The starting design is a 68-residue helical minibinder set against the recombination enhancement, RecA-dependent nuclease.

Target sequence: MTKAEKAHLSRVAALGCVACYLQGTPGTPAEIHHPRAGRGKGQRASHMDGIPLCPAHHRGTHHPAVPSIHLAKLAFIERFGTEEKLLQLVQQLIDGSAAA

Starting binder: QSFITEEYLASLSEEEVLQKMEQIRETRRSFLRIVAGEPDPEWVRGILENFRELFERAERFYRRHFAQ

A model of the two together, with the target as the first chain:
Amino acid sequence: MTKAEKAHLSRVAALGCVACYLQGTPGTPAEIHHPRAGRGKGQRASHMDGIPLCPAHHRGTHHPAVPSIHLAKLAFIERFGTEEKLLQLVQQLIDGSAAA
Amino acid sequence: QSFITEEYLASLSEEEVLQKMEQIRETRRSFLRIVAGEPDPEWVRGILENFRELFERAERFYRRHFAQ
């Protein structure tokens, strides 16, 4: 992983869970979810395309009101948008916080 | 946990519920600033509906448990 990719993913992680942000609770500690779509020849989705999600939104919880992208992907997408939309939001959040 | 569920709200004091309600409003403002010019208005509307639902859930909890 290049130095630029590491710096990008560090900024992504510093945002906190984007699903919690979209539910009014910014700054929740997050893991990096790497979208699986488009994996193949010449694609770099696994390194640069990261979505910060807390363990509950990423890997799951027992609470039915909290959809995780791993266990309930369609419900997650209905609530928060597609992975493509979330990647765009992450980039806009990074750009909007450039003064930090 | 930071999820706005009945169980989470039940763990909060009256003042903390009011603070959570205000945090939801502030985060909605931040979101609107970030998505200004977003070409997908249906996605934006869906997210704003989520903010409204969560605020109303917290407000309803507050009325039931503290506002007598």

The binder's second and third helices lie across two stretches of the target, Tyr21 to Pro26 and Arg79 to Leu93, while its N-terminal loop reaches target Ala56 and Val66. Every structure and binding outcome described here comes from computation, not from experiment. Each variant is built on and compared with the best design so far, called the reference, which at first is the starting design.

The edit p.Trp43Gln replaces a helix 3 tryptophan that rests against target Lys85 and Leu89 and hydrogen-bonds to the backbone of target Phe80. Predicted affinity decreases sharply. The variant cannot be placed reliably on the target, so its contacts are unknown. Glutamine can donate a hydrogen bond, but probably cannot replace the broad indole surface.

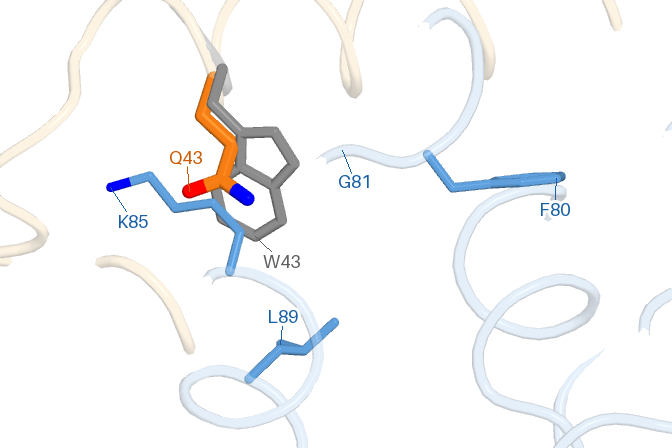
The p.Trp43Gln variant laid onto the earlier pose, with the old side chain gray, the new one orange, and target Phe80, Lys85 and Leu89 blue. Only one of the repeated predictions is pictured each time, with dashes for its possible hydrogen bonds; some don't hold up in repeat predictions, and the text doesn't count them.

In helix 2, p.Gln23Thr shortens a side chain that touches target Pro26. The edit is predicted to be harmless, with no real gain. Threonine meets the same proline, suggesting that this contact does not need glutamine's length.

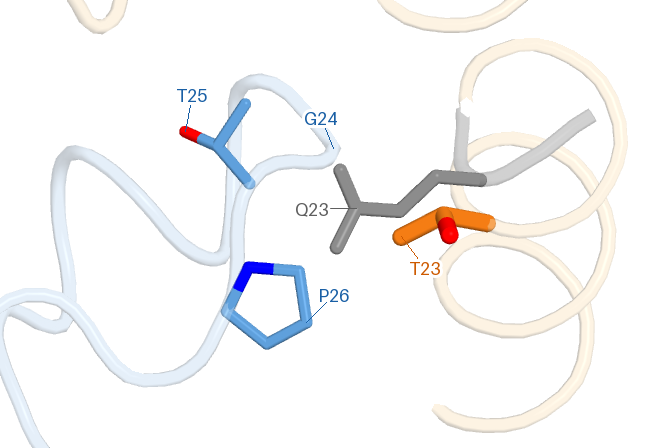
The edit p.Gln23Thr beside target Gly24, Thr25 and Pro26.

Binder Ser30 hydrogen-bonds to target Tyr21, and p.Ser30Asn exchanges its hydroxyl for an amide. Predicted affinity is essentially unchanged. Asparagine keeps the bond, so one small polar group apparently serves as well as the other.

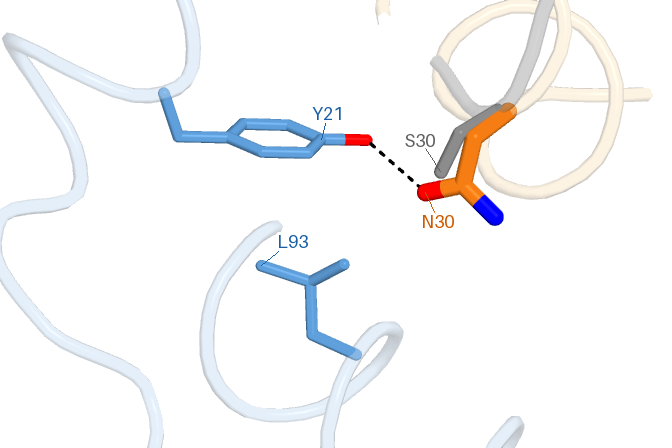
The edit p.Ser30Asn with target Tyr21 and Leu93.

With p.Thr27Tyr, an aromatic ring replaces a threonine nestled against target Tyr21, Gly24 and Pro26. This is predicted to be very harmful. No dependable bound arrangement emerges, plausibly because helix 2 approaches the target loop too closely to accommodate tyrosine.

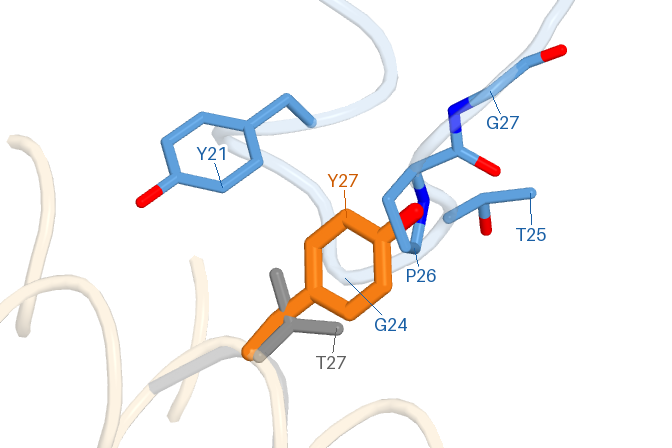
The p.Thr27Tyr variant laid onto the earlier pose, near target Tyr21, Gly24 and Pro26.

The edit p.Ser30His returns to the serine bonded to target Tyr21. Predicted affinity increases, and this variant becomes the reference. Histidine retains the hydrogen bond and also lies against the tyrosine, although binder Phe51 loses contact with target Gln23. The ring's added surface likely explains why histidine helps where asparagine does not.

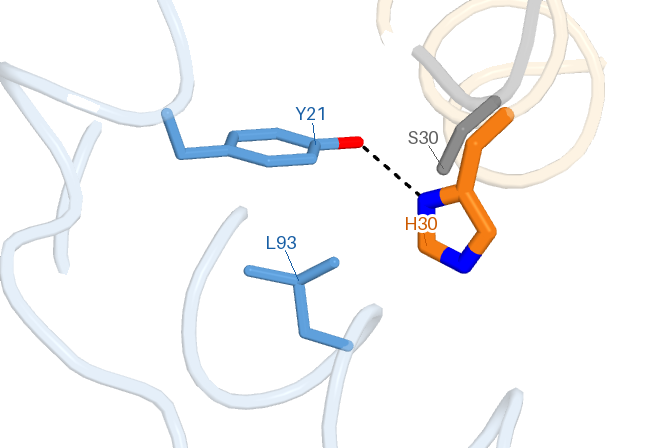
The edit p.Ser30His with target Tyr21 and Leu93.

Next, p.Gln23Arg puts a positive charge where the binder's glutamine touches target Pro26. The edit is predicted to be harmful. Arginine still reaches the proline, so the contacts do not explain the loss. Since threonine is tolerated, extra length or charge may be responsible.

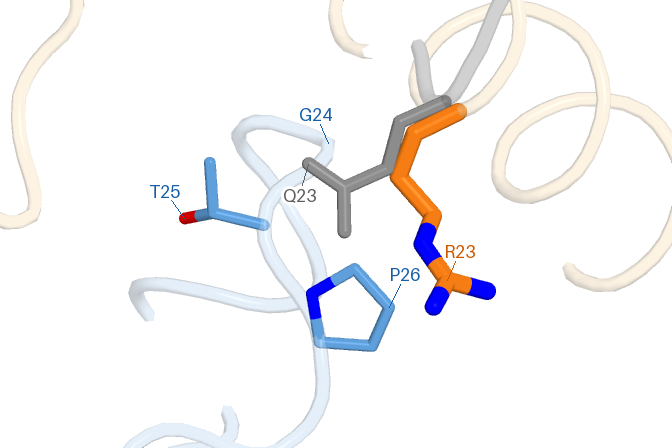
The edit p.Gln23Arg beside target Gly24, Thr25 and Pro26.

In the loop between helices 2 and 3, p.Pro39Met replaces a proline with no lasting hold on the target. It is predicted to be helpful and joins His30 in the reference. Methionine extends across target Lys85, Gln88, Leu89 and Gln92, while binder Thr27 gains a hydrogen bond to the backbone of target Gly24. The flexible, nonpolar side chain probably covers helix surface that proline cannot reach, including the hydrocarbon portions of polar residues.

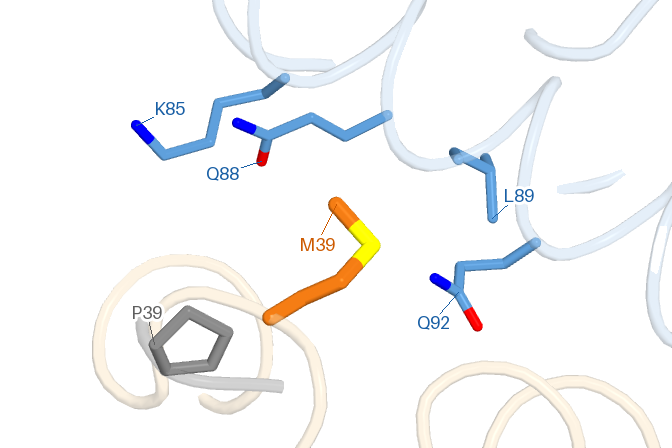
The edit p.Pro39Met with target Lys85, Gln88, Leu89 and Gln92, the old binder laid onto the new pose.

The variant p.Phe3Val + p.Ile24Asn + p.Ile34His + p.Asp40Gln changes several regions. In the reference, binder Phe3 touches target Gln23, His57 and Val66, binder Ile24 grazes target Gly24, binder Ile34 meets target Gln92 and Leu93, and binder Asp40 forms a salt bridge with target Lys85. Predicted affinity decreases greatly. The valine retains only target Val66, the asparagine remains marginal, the histidine shifts to target Gly96, and the salt bridge disappears. Binder Thr27 also loses its hydrogen bond, and binder His30 its ring packing. The cost may be cumulative, and no single edit can be blamed.

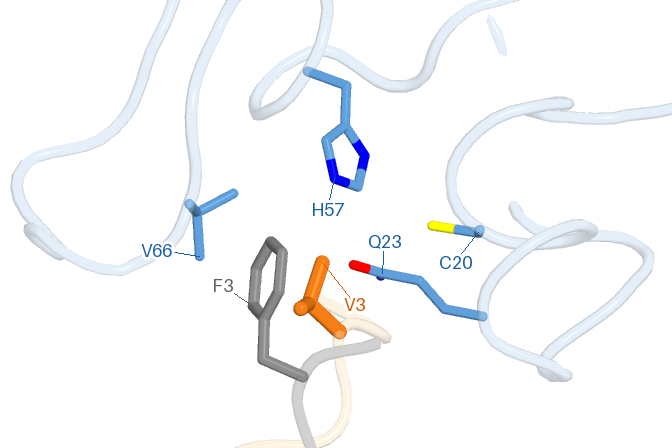
The edit p.Phe3Val among target Cys20, Gln23, His57 and Val66.

On helix 3, p.Leu54Ala trims a leucine that leans on target Gln23. Predicted affinity holds steady, and the reference stays. Alanine only brushes that glutamine, while other contacts come and go around the interface. Leucine's bulk seems dispensable here.

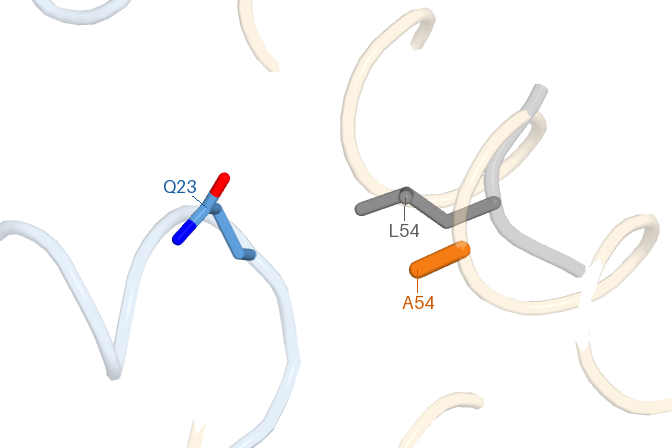
The edit p.Leu54Ala beside target Gln23.

The edit p.Ile34Arg replaces the isoleucine lying against target Gln92 and Leu93. It is predicted to be harmless but is not adopted. Arginine instead hydrogen-bonds to the backbone of target Gly96, and neighboring binder Val35 picks up target Leu89 and Leu93. These gains may offset the lost packing.

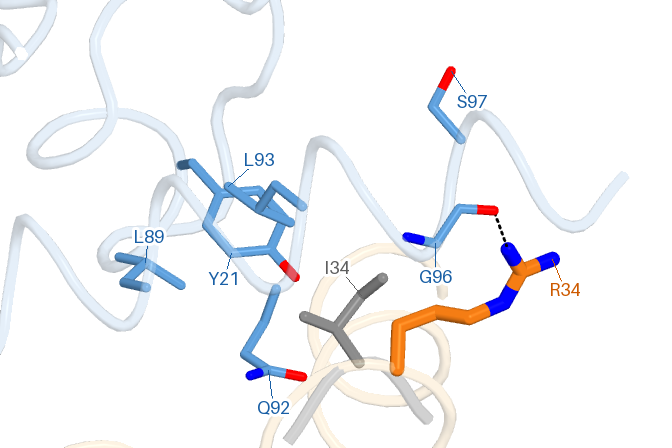
The edit p.Ile34Arg with target Leu89, Gln92, Leu93 and Gly96.

At the same site facing target Gln92 and Leu93, p.Ile34Val removes a single carbon. Predicted affinity scarcely moves, and the reference keeps isoleucine. Valine reaches both target residues, so the extra carbon apparently contributes little.

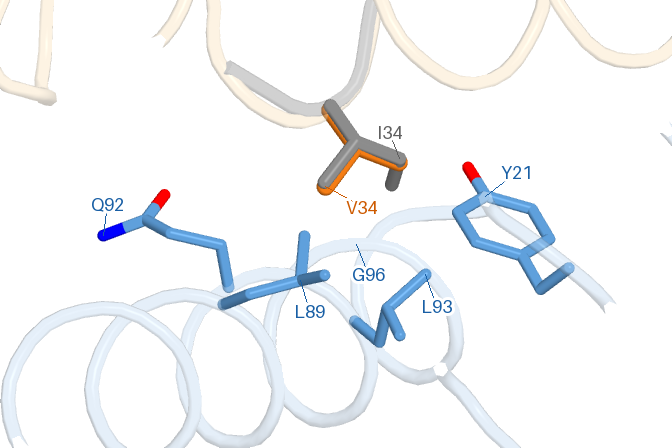
The edit p.Ile34Val near target Gln92 and Leu93.

The combination p.Ser2Phe + p.Gln23Arg + p.His30Ser + p.Met39Asp alters residues that touch, respectively, the target's Cys20, Pro26, Tyr21 and the helix face from Lys85 to Gln92. It is predicted to be strongly harmful. Phenylalanine finds no stable partner, arginine keeps the proline contact, serine bonds to the tyrosine without covering it, and aspartate only skims target Lys85. Removing both earlier gains while adding an unfavorable arginine plausibly accounts for the drop, though their shares cannot be separated.

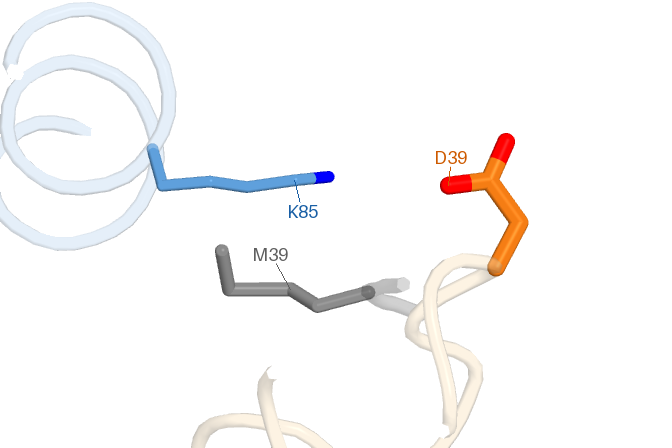
The edit p.Met39Asp near target Lys85, the old binder laid onto the new pose.

In p.Ile34Val + p.Glu38Ser + p.Leu54Ser + p.Arg57Lys, the outgoing isoleucine touches target Gln92 and Leu93, the glutamate target Gln92, and the leucine target Gln23, while the arginine has no consistent partner. Predicted affinity increases, and all four edits enter the reference. Binder Ser38 hydrogen-bonds to target Gln92, and binder Ser54 to the backbone of target Gln23. Valine keeps the target Gln92 contact and lysine stays free. Elsewhere, binder Ile4, Ile24 and Thr27 settle against target Thr25, Gly24 and Pro26, respectively, as binder Ser2 and Lys20 lose contacts. Because the valine edit alone is neutral, the serines' hydrogen bonds are an attractive explanation, but neither is tested separately.

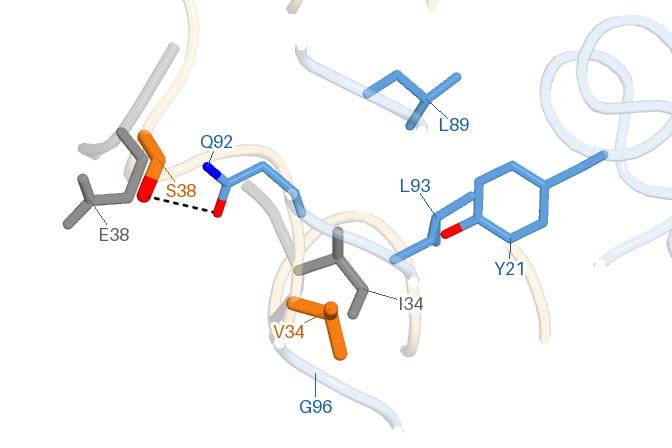
The edits p.Ile34Val + p.Glu38Ser with target Leu89, Gln92 and Leu93.

In the N-terminal loop, p.Ile4Asn makes the side chain resting on target Thr25 polar. A large decrease in predicted affinity follows. Asparagine still touches the threonine, but binder Ile24 and Thr27 both lose target Gly24, and new contacts elsewhere do not compensate. The isoleucine may help seat helix 2 against the target loop.

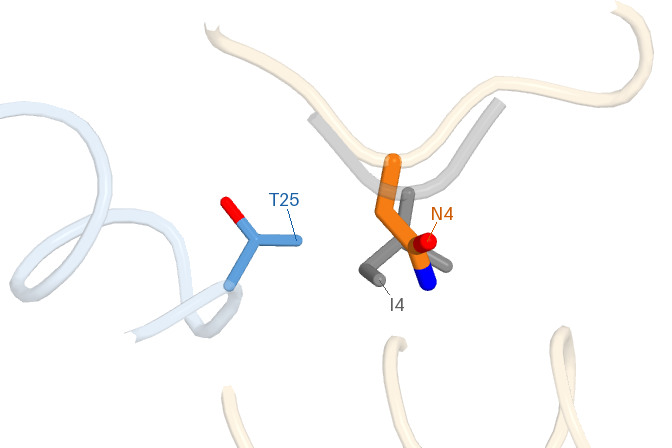
The edit p.Ile4Asn beside target Thr25, the old binder laid onto the new pose.

The variant p.Ser11Thr + p.Glu26Arg + p.Glu42Gly + p.Gly46Val changes helical positions that make no persistent contact with the target. The set is predicted to be harmless and is not carried forward. The valine lightly brushes target Glu78 and Arg79, and the other new residues remain unengaged, which likely explains the tolerance. Binder Asp40 loses its salt bridge to target Lys85, hinting that this pairing is not essential.

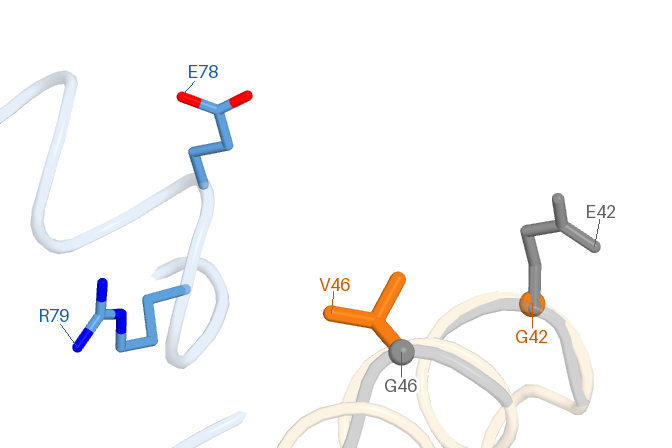
The edits p.Gly46Val + p.Glu42Gly with target Glu78 and Arg79.

Another combination is p.Phe3Leu + p.His30Phe + p.Val34Glu + p.Asn50Glu. Beforehand, binder Phe3 sits among target Cys20, Ala56, His57 and Val66, the histidine engages target Tyr21, the valine touches target Gln92, and the asparagine bonds to the backbone of target Arg79. Together the edits are predicted to be very harmful. Binder Glu50 forms a salt bridge with target Arg79, but the other replacements make only glancing contact, and binder Phe31 loses its hold on target Tyr21. A new charge pair apparently cannot repay such widespread losses, although no edit is isolated.

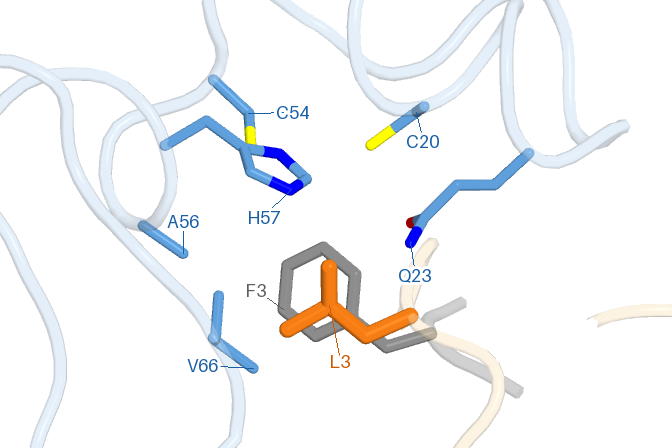
The edit p.Phe3Leu among target Cys20, Ala56, His57 and Val66.

The loop edit p.Thr5Asn replaces a threonine touching target His63. Predicted affinity stays about level, leaving the reference in place. Asparagine lets go of the histidine, while binder Phe31 gains target Leu89 and binder Asn50 gains target Gln23. The lost contact is probably minor or compensated.

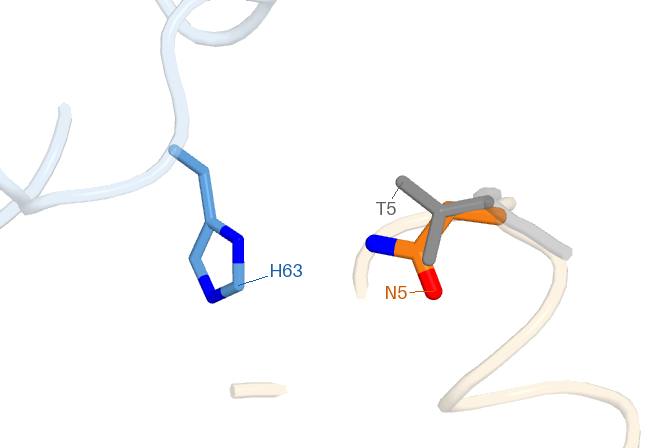
The edit p.Thr5Asn near target His63.

On its own, p.Met39Asp replaces a methionine that now lies along target Lys85 and Gln88. Predicted affinity decreases steeply. Aspartate hardly reaches the lysine, binder Ser38 loses its bond to target Gln92, and binder Trp43 parts from target Leu89. Despite the nearby positive charge, this site appears to reward nonpolar reach, consistent with methionine's advantage over proline.

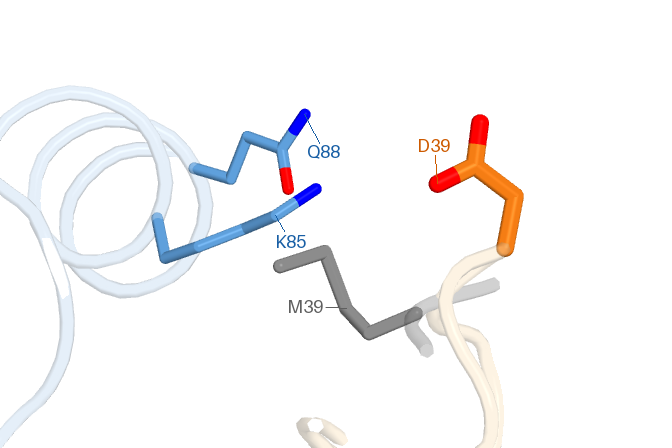
The edit p.Met39Asp with target Lys85 and Gln88, the old binder laid onto the new pose.

The edit p.Phe51Leu removes a helix 3 ring that spans target Leu22, Gln23 and Gly24. It is predicted to be harmful. Leucine keeps target Leu22 and Gln23 but misses the glycine, while binder Thr27 loses target Pro26 and binder Ser38 its hydrogen bond. Hydrophobicity alone seems insufficient without the ring's size and shape.

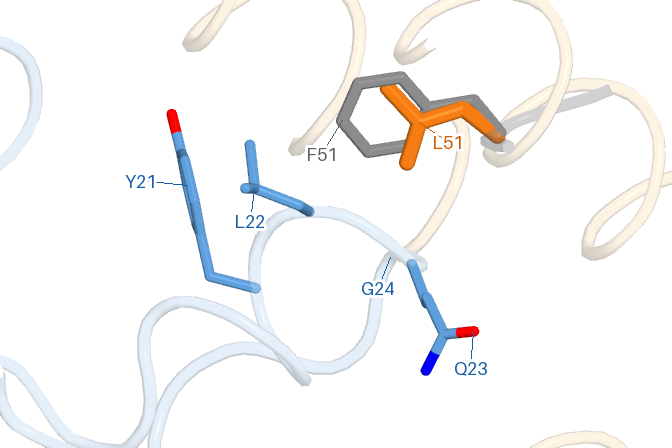
The edit p.Phe51Leu with target Leu22, Gln23 and Gly24.

The best design overall carries p.Ser30His + p.Ile34Val + p.Glu38Ser + p.Pro39Met + p.Leu54Ser + p.Arg57Lys. Its predicted affinity is far higher than that of the starting design, and its interface is modelled with confidence.

Final binder: QSFITEEYLASLSEEEVLQKMEQIRETRRHFLRVVAGSMDPEWVRGILENFRESFEKAERFYRRHFAQ

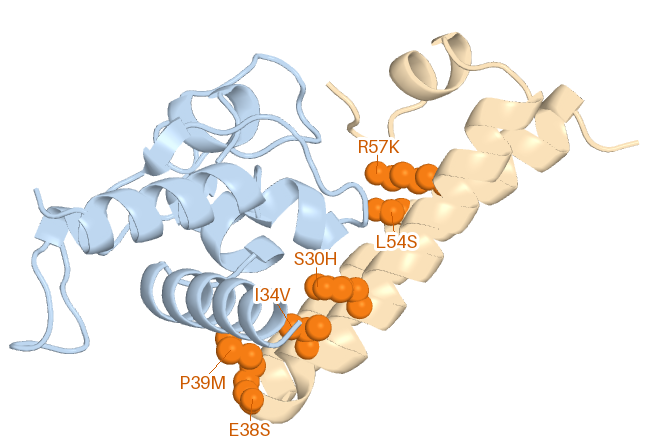
The whole final complex, with the target pale blue, the binder pale orange, and side chains that differ from the start as orange spheres.

Around target Tyr21 to Pro26, the predictions favor a close fit: a compact threonine at binder position 27, a histidine at 30 that both bonds to and covers the tyrosine, and an aromatic ring at 51. Along the target helix bearing Lys85 and Leu89, they favor tryptophan at binder position 43 and a long nonpolar side chain such as methionine at 39. Isoleucine is preferred at binder position 4. Phenylalanine at 3 and hydrogen-bonding serines at 38 and 54 also appear favorable, though the evidence comes only from combined edits.

Binder positions 5 and 34 tolerate the single edits tried, and 54 does not need bulk. The changes to avoid in the binder, according to the predictions, are a large ring at 27, arginine at 23, a smaller aliphatic residue at 51, and polar or charged replacements for the nonpolar surfaces at 4, 39 and 43.